# Interface edits in a minibinder against structural protein P5

Target, structural protein P5: MTRPARGIRNNNPGNIDYNKANNWKGQLPHDPSIEPRFCRFESPAYGIRALMALLRTYQRKYGLKTVSGLIDRWAPTNENNTRAYINGVAKELGVSPTDVISLYDKATTIKLAKAIIRHENGSQPYDEATFEKAWGLL

Starting binder: MLKKLLKAFKRVKKIVAKKDGSSIVSLKVERDANFFYFTVKTSKGNIFYFKTFIKDMSIYYKLERRRR

All structures and outcomes described here were computed, and none was confirmed by experiment.

## 1. Mutant F53H

With F53H, the binder was predicted to hold the target less firmly. F53, on strand 3, had rested against target G122, whereas the mutant could not be placed reliably. Glycine leaves the backbone accessible to a flat ring, and the smaller, more polar histidine may have covered it less well.

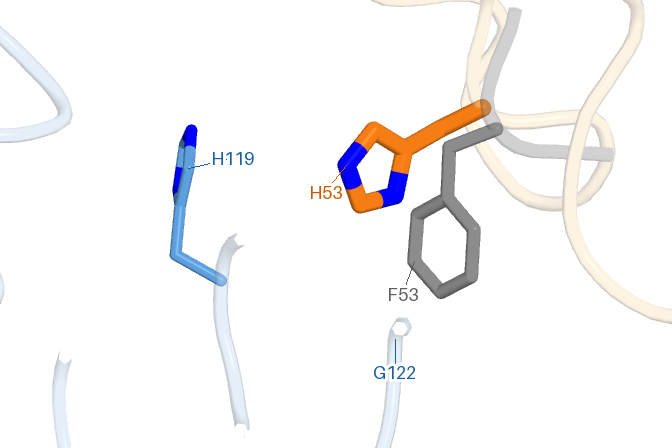
F53H, with the old side chain in gray, the new one in orange and target H119 and G122 in blue. The close-ups each come from a single predicted structure, whose polar contacts are dashed; the text counts only contacts that most of the models share.

## 2. Mutant K62R

K62R weakened predicted affinity for the target. On strand 4, lysine and arginine alike formed a salt bridge with target D17 while lying near the positive charge of target R37. The unchanged contacts did not explain the loss, and K62 was kept.

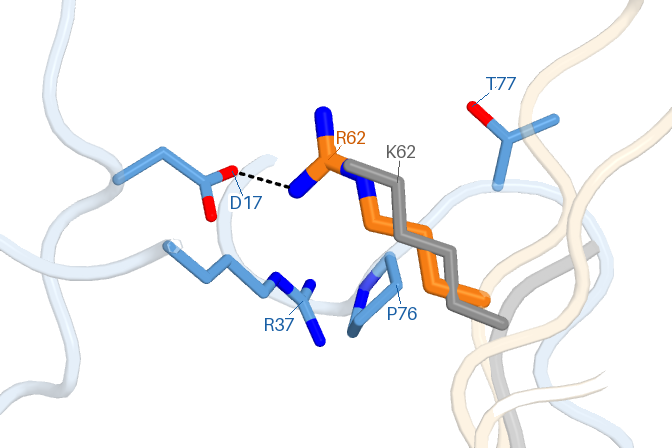
K62R, with target D17, R37, P76 and T77.

## 3. Mutant D32S

Introduced into this binder, D32S was a large setback for predicted binding. D32, on strand 1, had lain along target R3, P4 and A5, hydrogen-bonded to the backbone of target R6 and paired with target R9. The mutant had no dependable binding mode, plausibly because serine lacked the carboxylate's charge and reach.

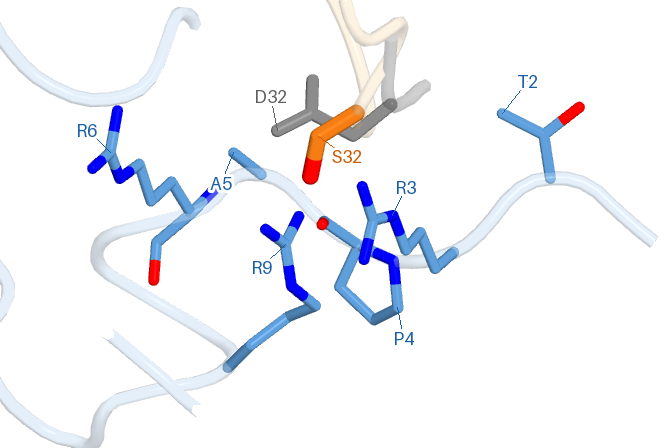
D32S laid onto the earlier design's pose, with target T2 to R6 and R9.

## 4. Mutant D32W

With D32W, the modelled binder held the target far less firmly, and its position became uncertain. Tryptophan offered more surface than aspartate but could not replace the salt bridge to target R9. Its bulk may also have crowded the target's N-terminal segment.

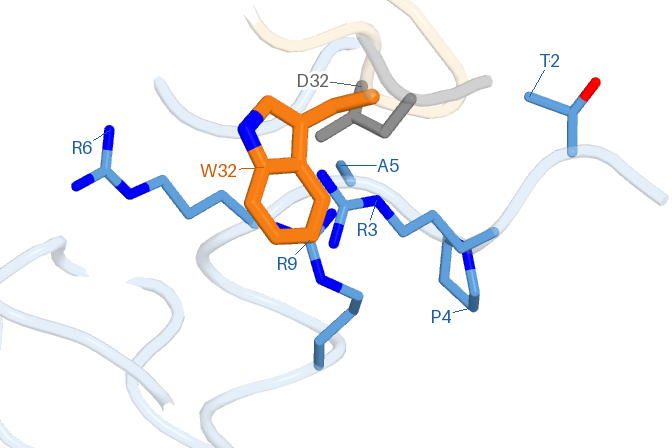
D32W superimposed on the earlier design's pose, with target T2 to R6 and R9.

## 5. Mutant K62W

K62W sharply weakened computed affinity, and no reliable complex emerged. The edit removed a like charge near target R37, but also the partner of target D17. Since arginine had fared worse than lysine too, the site appeared to favor a slender cationic side chain.

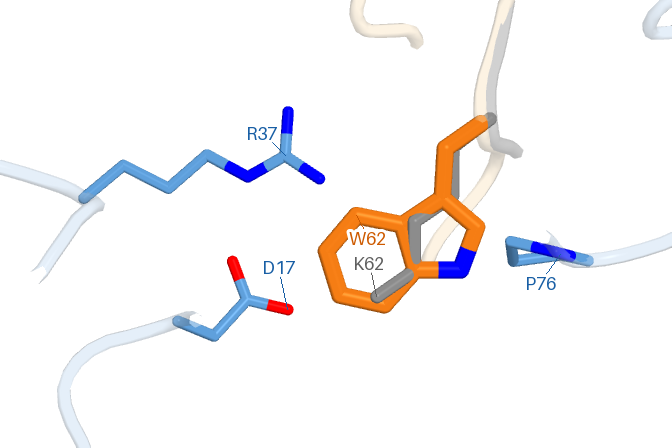
K62W laid onto the earlier design's pose, with target D17, R37 and P76.

## 6. Mutant Y61T

Introduced into strand 4, Y61T was a setback for predicted binding. Y61 had only grazed target N78, yet the mutant could not be positioned with confidence. So slight a contact did not account for the result.

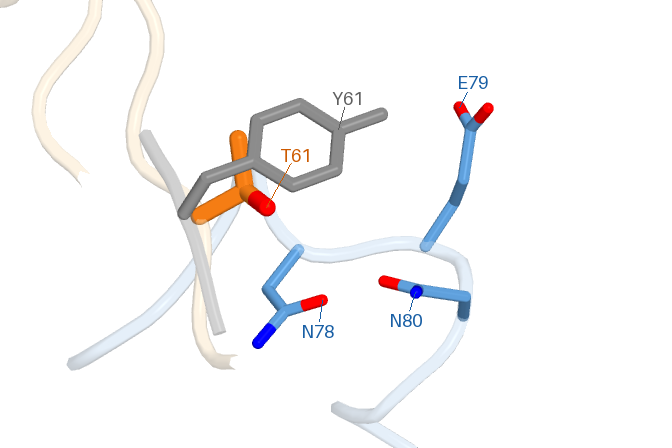
Y61T, with target N78, E79 and N80.

## 7. Mutant D32F

With D32F, the binder was expected to hold the target much less firmly, and its placement was unresolved. A phenyl ring could supply neither the hydrogen bond to target R6 nor the salt bridge to target R9. Small polar and large aromatic replacements had now both fared badly, suggesting that this arginine-rich segment preferred a compact acid.

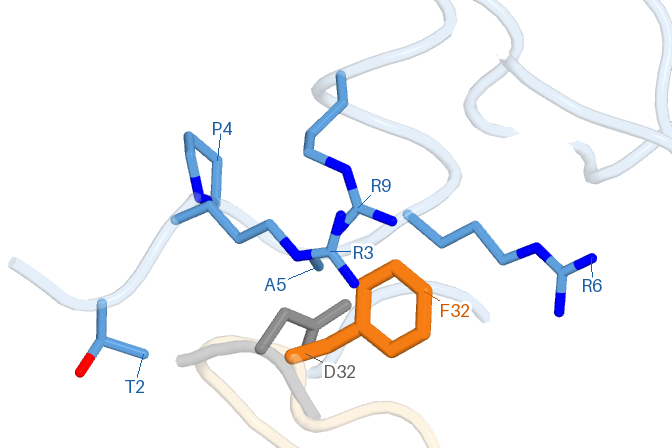
D32F overlaid on the earlier design's pose, with target T2 to R6 and R9.

## 8. Mutant A33L

A33L greatly weakened predicted affinity. A33, in the loop between strands 1 and 2, had shared a backbone-to-backbone hydrogen bond with target R3, while the mutant gave no trustworthy arrangement. Leucine has the same backbone groups, so its larger hydrophobic side chain was the likely difficulty.

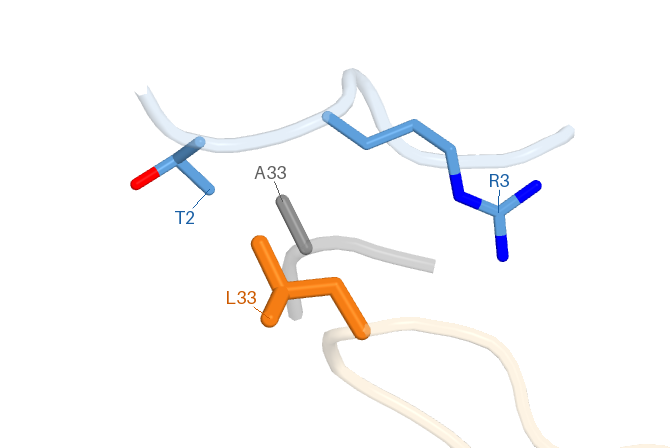
A33L, with target T2 and R3.

## 9. Mutant N34W

Introduced into the same loop, N34W was a major setback for modelled binding. N34 had hydrogen-bonded to the backbone of target N121, and no well-defined complex was obtained with tryptophan. The bulky indole probably could not reproduce the fit of the small amide.

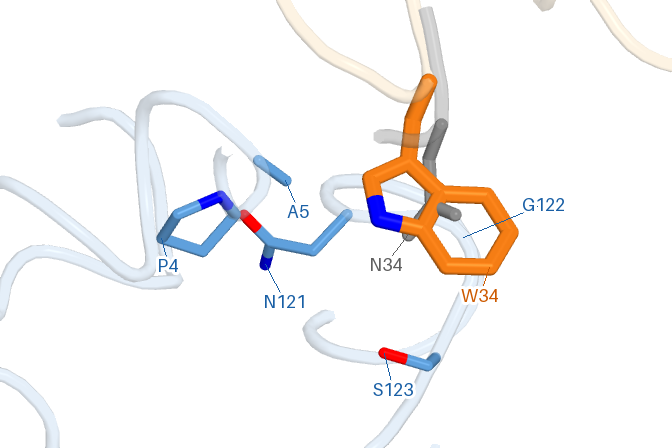
N34W, with target P4, A5, N121, G122 and S123.

## 10. Mutant F53L

With F53L, the binder was predicted to grip the target less firmly. Leucine only brushed target G122, and a new main-chain hydrogen bond between binder Y61 and target T77 did not compensate. Together with F53H, this suggested that the position benefited from a large, nonpolar ring.

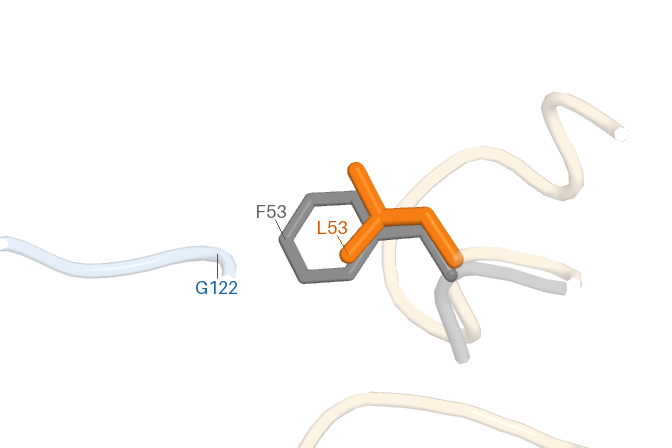
F53L, with target G122.

## 11. Mutant A33Q

A33Q left computed affinity about as it was. Glutamine kept the backbone hydrogen bond to target R3 and added contact with target T2, R3 and P4, to no evident benefit. The contrast with leucine suggested that a longer side chain was tolerated here if polar. The edit was not adopted.

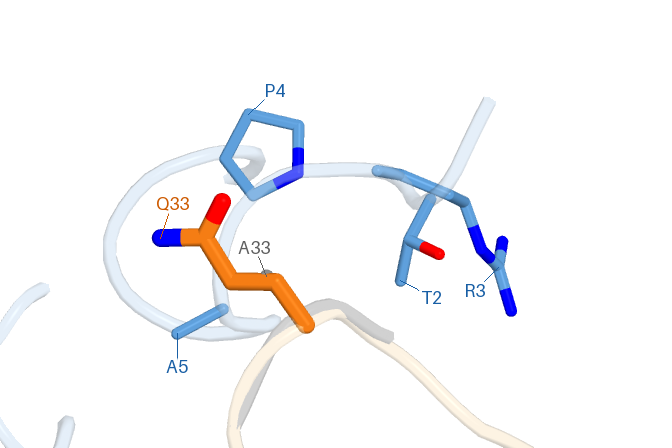
A33Q, with target T2, R3, P4 and A5.

## 12. Mutant K51R

Introduced into strand 3, K51R was a setback for expected binding. Arginine preserved both the salt bridge with target E120 and the hydrogen bond to its backbone, so the contacts offered no explanation. As at binder position 62, conserving the charge was not sufficient.

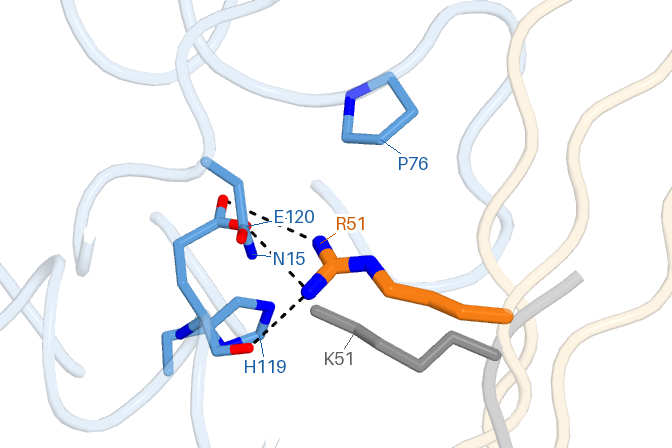
K51R, with target N15, P76, H119 and E120.

## 13. Mutant Y60F

With Y60F, the modelled binder held the target about as firmly. The ring, on strand 4, stayed against target H119 and exchanged contact with target N81 for target N78. The hydroxyl thus seemed dispensable in this design, but removing it brought no gain and Y60 was retained.

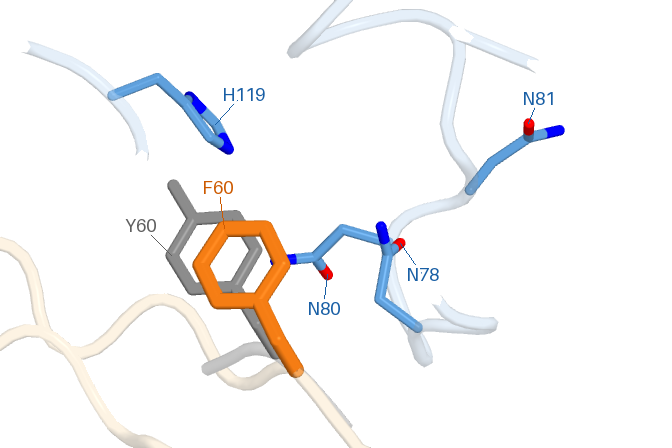
Y60F, with target N78, N80, N81 and H119.

## 14. Mutant F35N

F35N weakened predicted affinity. F35, on strand 2, had nestled against target A5, E120, N121 and G122, spanning segments far apart in sequence. The mutant's placement was uncertain, perhaps because a small polar amide could not fill that space.

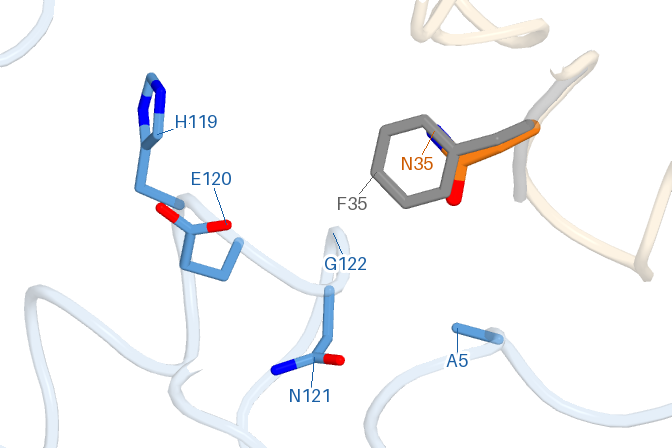
F35N laid onto the earlier design's pose, with target A5 and H119 to G122.

## 15. Mutant Y37W

Introduced into strand 2, Y37W was a large improvement for predicted binding. Binder Y37 had leaned on target R6 and hydrogen-bonded to its backbone. Tryptophan gave up that bond but lay against both target R6 and F38, and its broader ring plausibly suited the arginine and the aromatic neighbor together.

Nearby contacts also shifted. Binder E30 took over the salt bridge to target R9 from binder D32, and binder A33 met target P4. Target R3 lost its contact with binder D32 and its backbone hydrogen bond with binder R31. This mutant replaced the starting sequence as the working design.

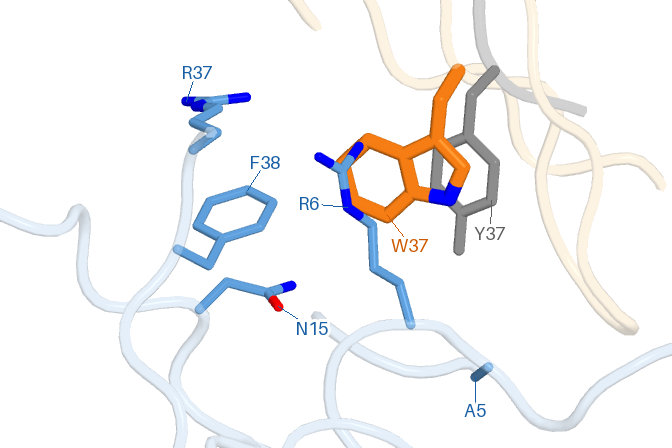
Y37W, with target A5, R6, N15, R37 and F38.

## 16. Mutant A33E

With A33E, the binder was predicted to hold the target more firmly than the working design did. Glutamate kept the backbone bond to target R3 and the contact with target P4, and also reached target A5, hydrogen-bonding to its backbone. An acid may have suited this basic segment, although E33 formed no salt bridge.

Elsewhere, binder F53 moved from target G122 to H119. Binder Y60 settled against target N80 instead of N81 and hydrogen-bonded to the latter's backbone. A33E joined Y37W in the working design.

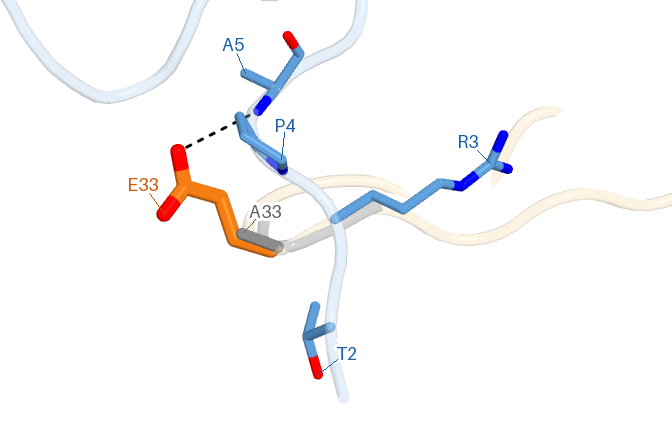
A33E, with target T2, R3, P4 and A5.

## 17. Mutant Y60W

Y60W left modelled affinity essentially unchanged. In the working design, Y60 had contacted target N80, Y85 and H119, with hydrogen bonds to H119 and the N81 backbone. Tryptophan lost those bonds but spread over target P76, N78, T82, Y85 and H119. Binder Y61 shifted from target E79 and N80 to T77, and binder F53 left target H119. Gains and losses apparently balanced, and the edit was not carried forward.

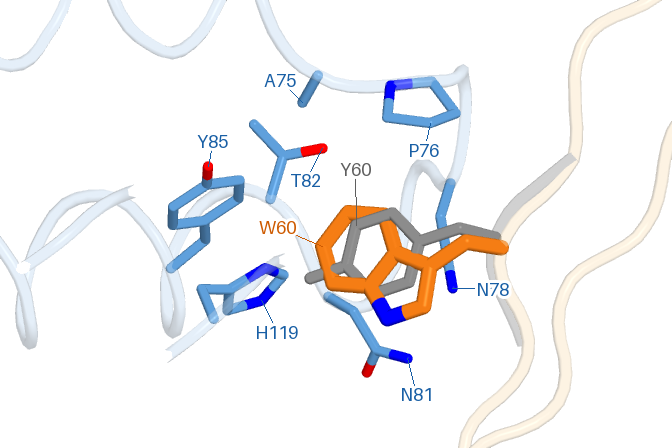
Y60W, with target A75, P76, N78, N81, T82, Y85 and H119.

## 18. Mutant I59T

Introduced into the working design, I59T was a neutral change for predicted binding. Either residue, on strand 4, merely skimmed target N80, consistent with a peripheral role. Binder F53 returned from target H119 to G122, and binder Y60 lost its contact with target N80 and its bond to target N81, at no apparent cost. I59 was kept.

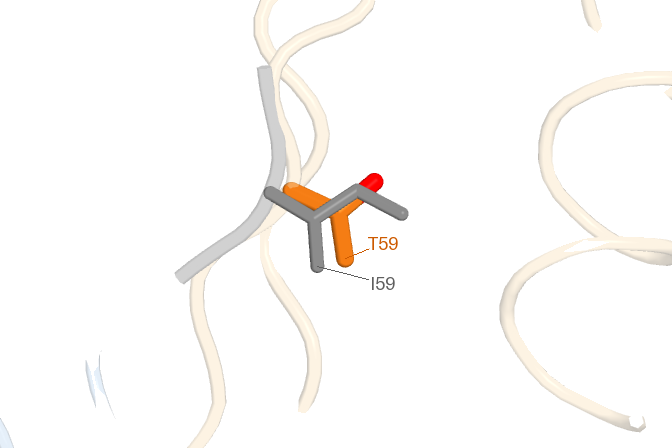
I59T, with no target residue near enough to be drawn.

## 19. Mutant E33M

With E33M, the binder was expected to hold the target far less firmly. Methionine retained the backbone bond to target R3 and touched target T2 and P4, but lost both the contact and the hydrogen bond with target A5. As with leucine earlier, a sizeable hydrophobic side chain seemed ill suited to this loop, and E33 was retained.

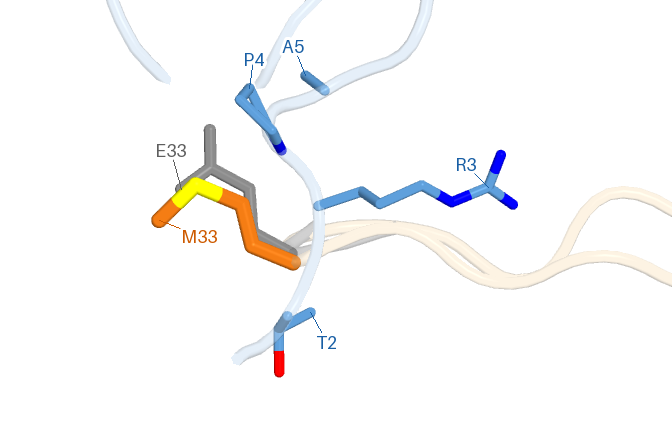
E33M, with target T2, R3, P4 and A5.

## Final design and target preferences

The best design carried Y37W and A33E. Its predicted binding was far better than that of the starting binder, and its interface was modelled with confidence.

Final binder: MLKKLLKAFKRVKKIVAKKDGSSIVSLKVERDENFFWFTVKTSKGNIFYFKTFIKDMSIYYKLERRRR

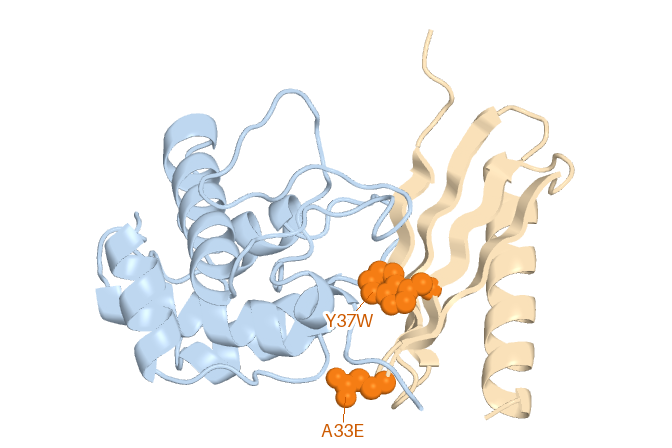
The final complex, with the target in pale blue, the binder in pale orange and the side chains that differ from the start as orange spheres.

Against the target's basic N-terminal segment, the predictions favored aspartate at binder position 32 and glutamate at 33, each hydrogen-bonded to the target backbone. At 33, glutamine only matched alanine, though it was tested before Y37W. Asparagine was preferred to tryptophan at 34, beside target N121.

The predictions also favored aromatic cover: tryptophan at binder position 37 against target R6 and F38, and phenylalanines at 35 and 53 along target H119 to G122. Tyrosine outperformed threonine at 61, whereas 60 accepted each aromatic tried and 59 tolerated threonine. Lysines at 51 and 62 were the preferred partners for target E120 and D17.

The changes to avoid, by these predictions, were loss of the acid at binder position 32, bulky hydrophobic residues at 32 to 34 or at 62, smaller replacements for the rings at 35, 53 and 61, and arginine at 51 or 62.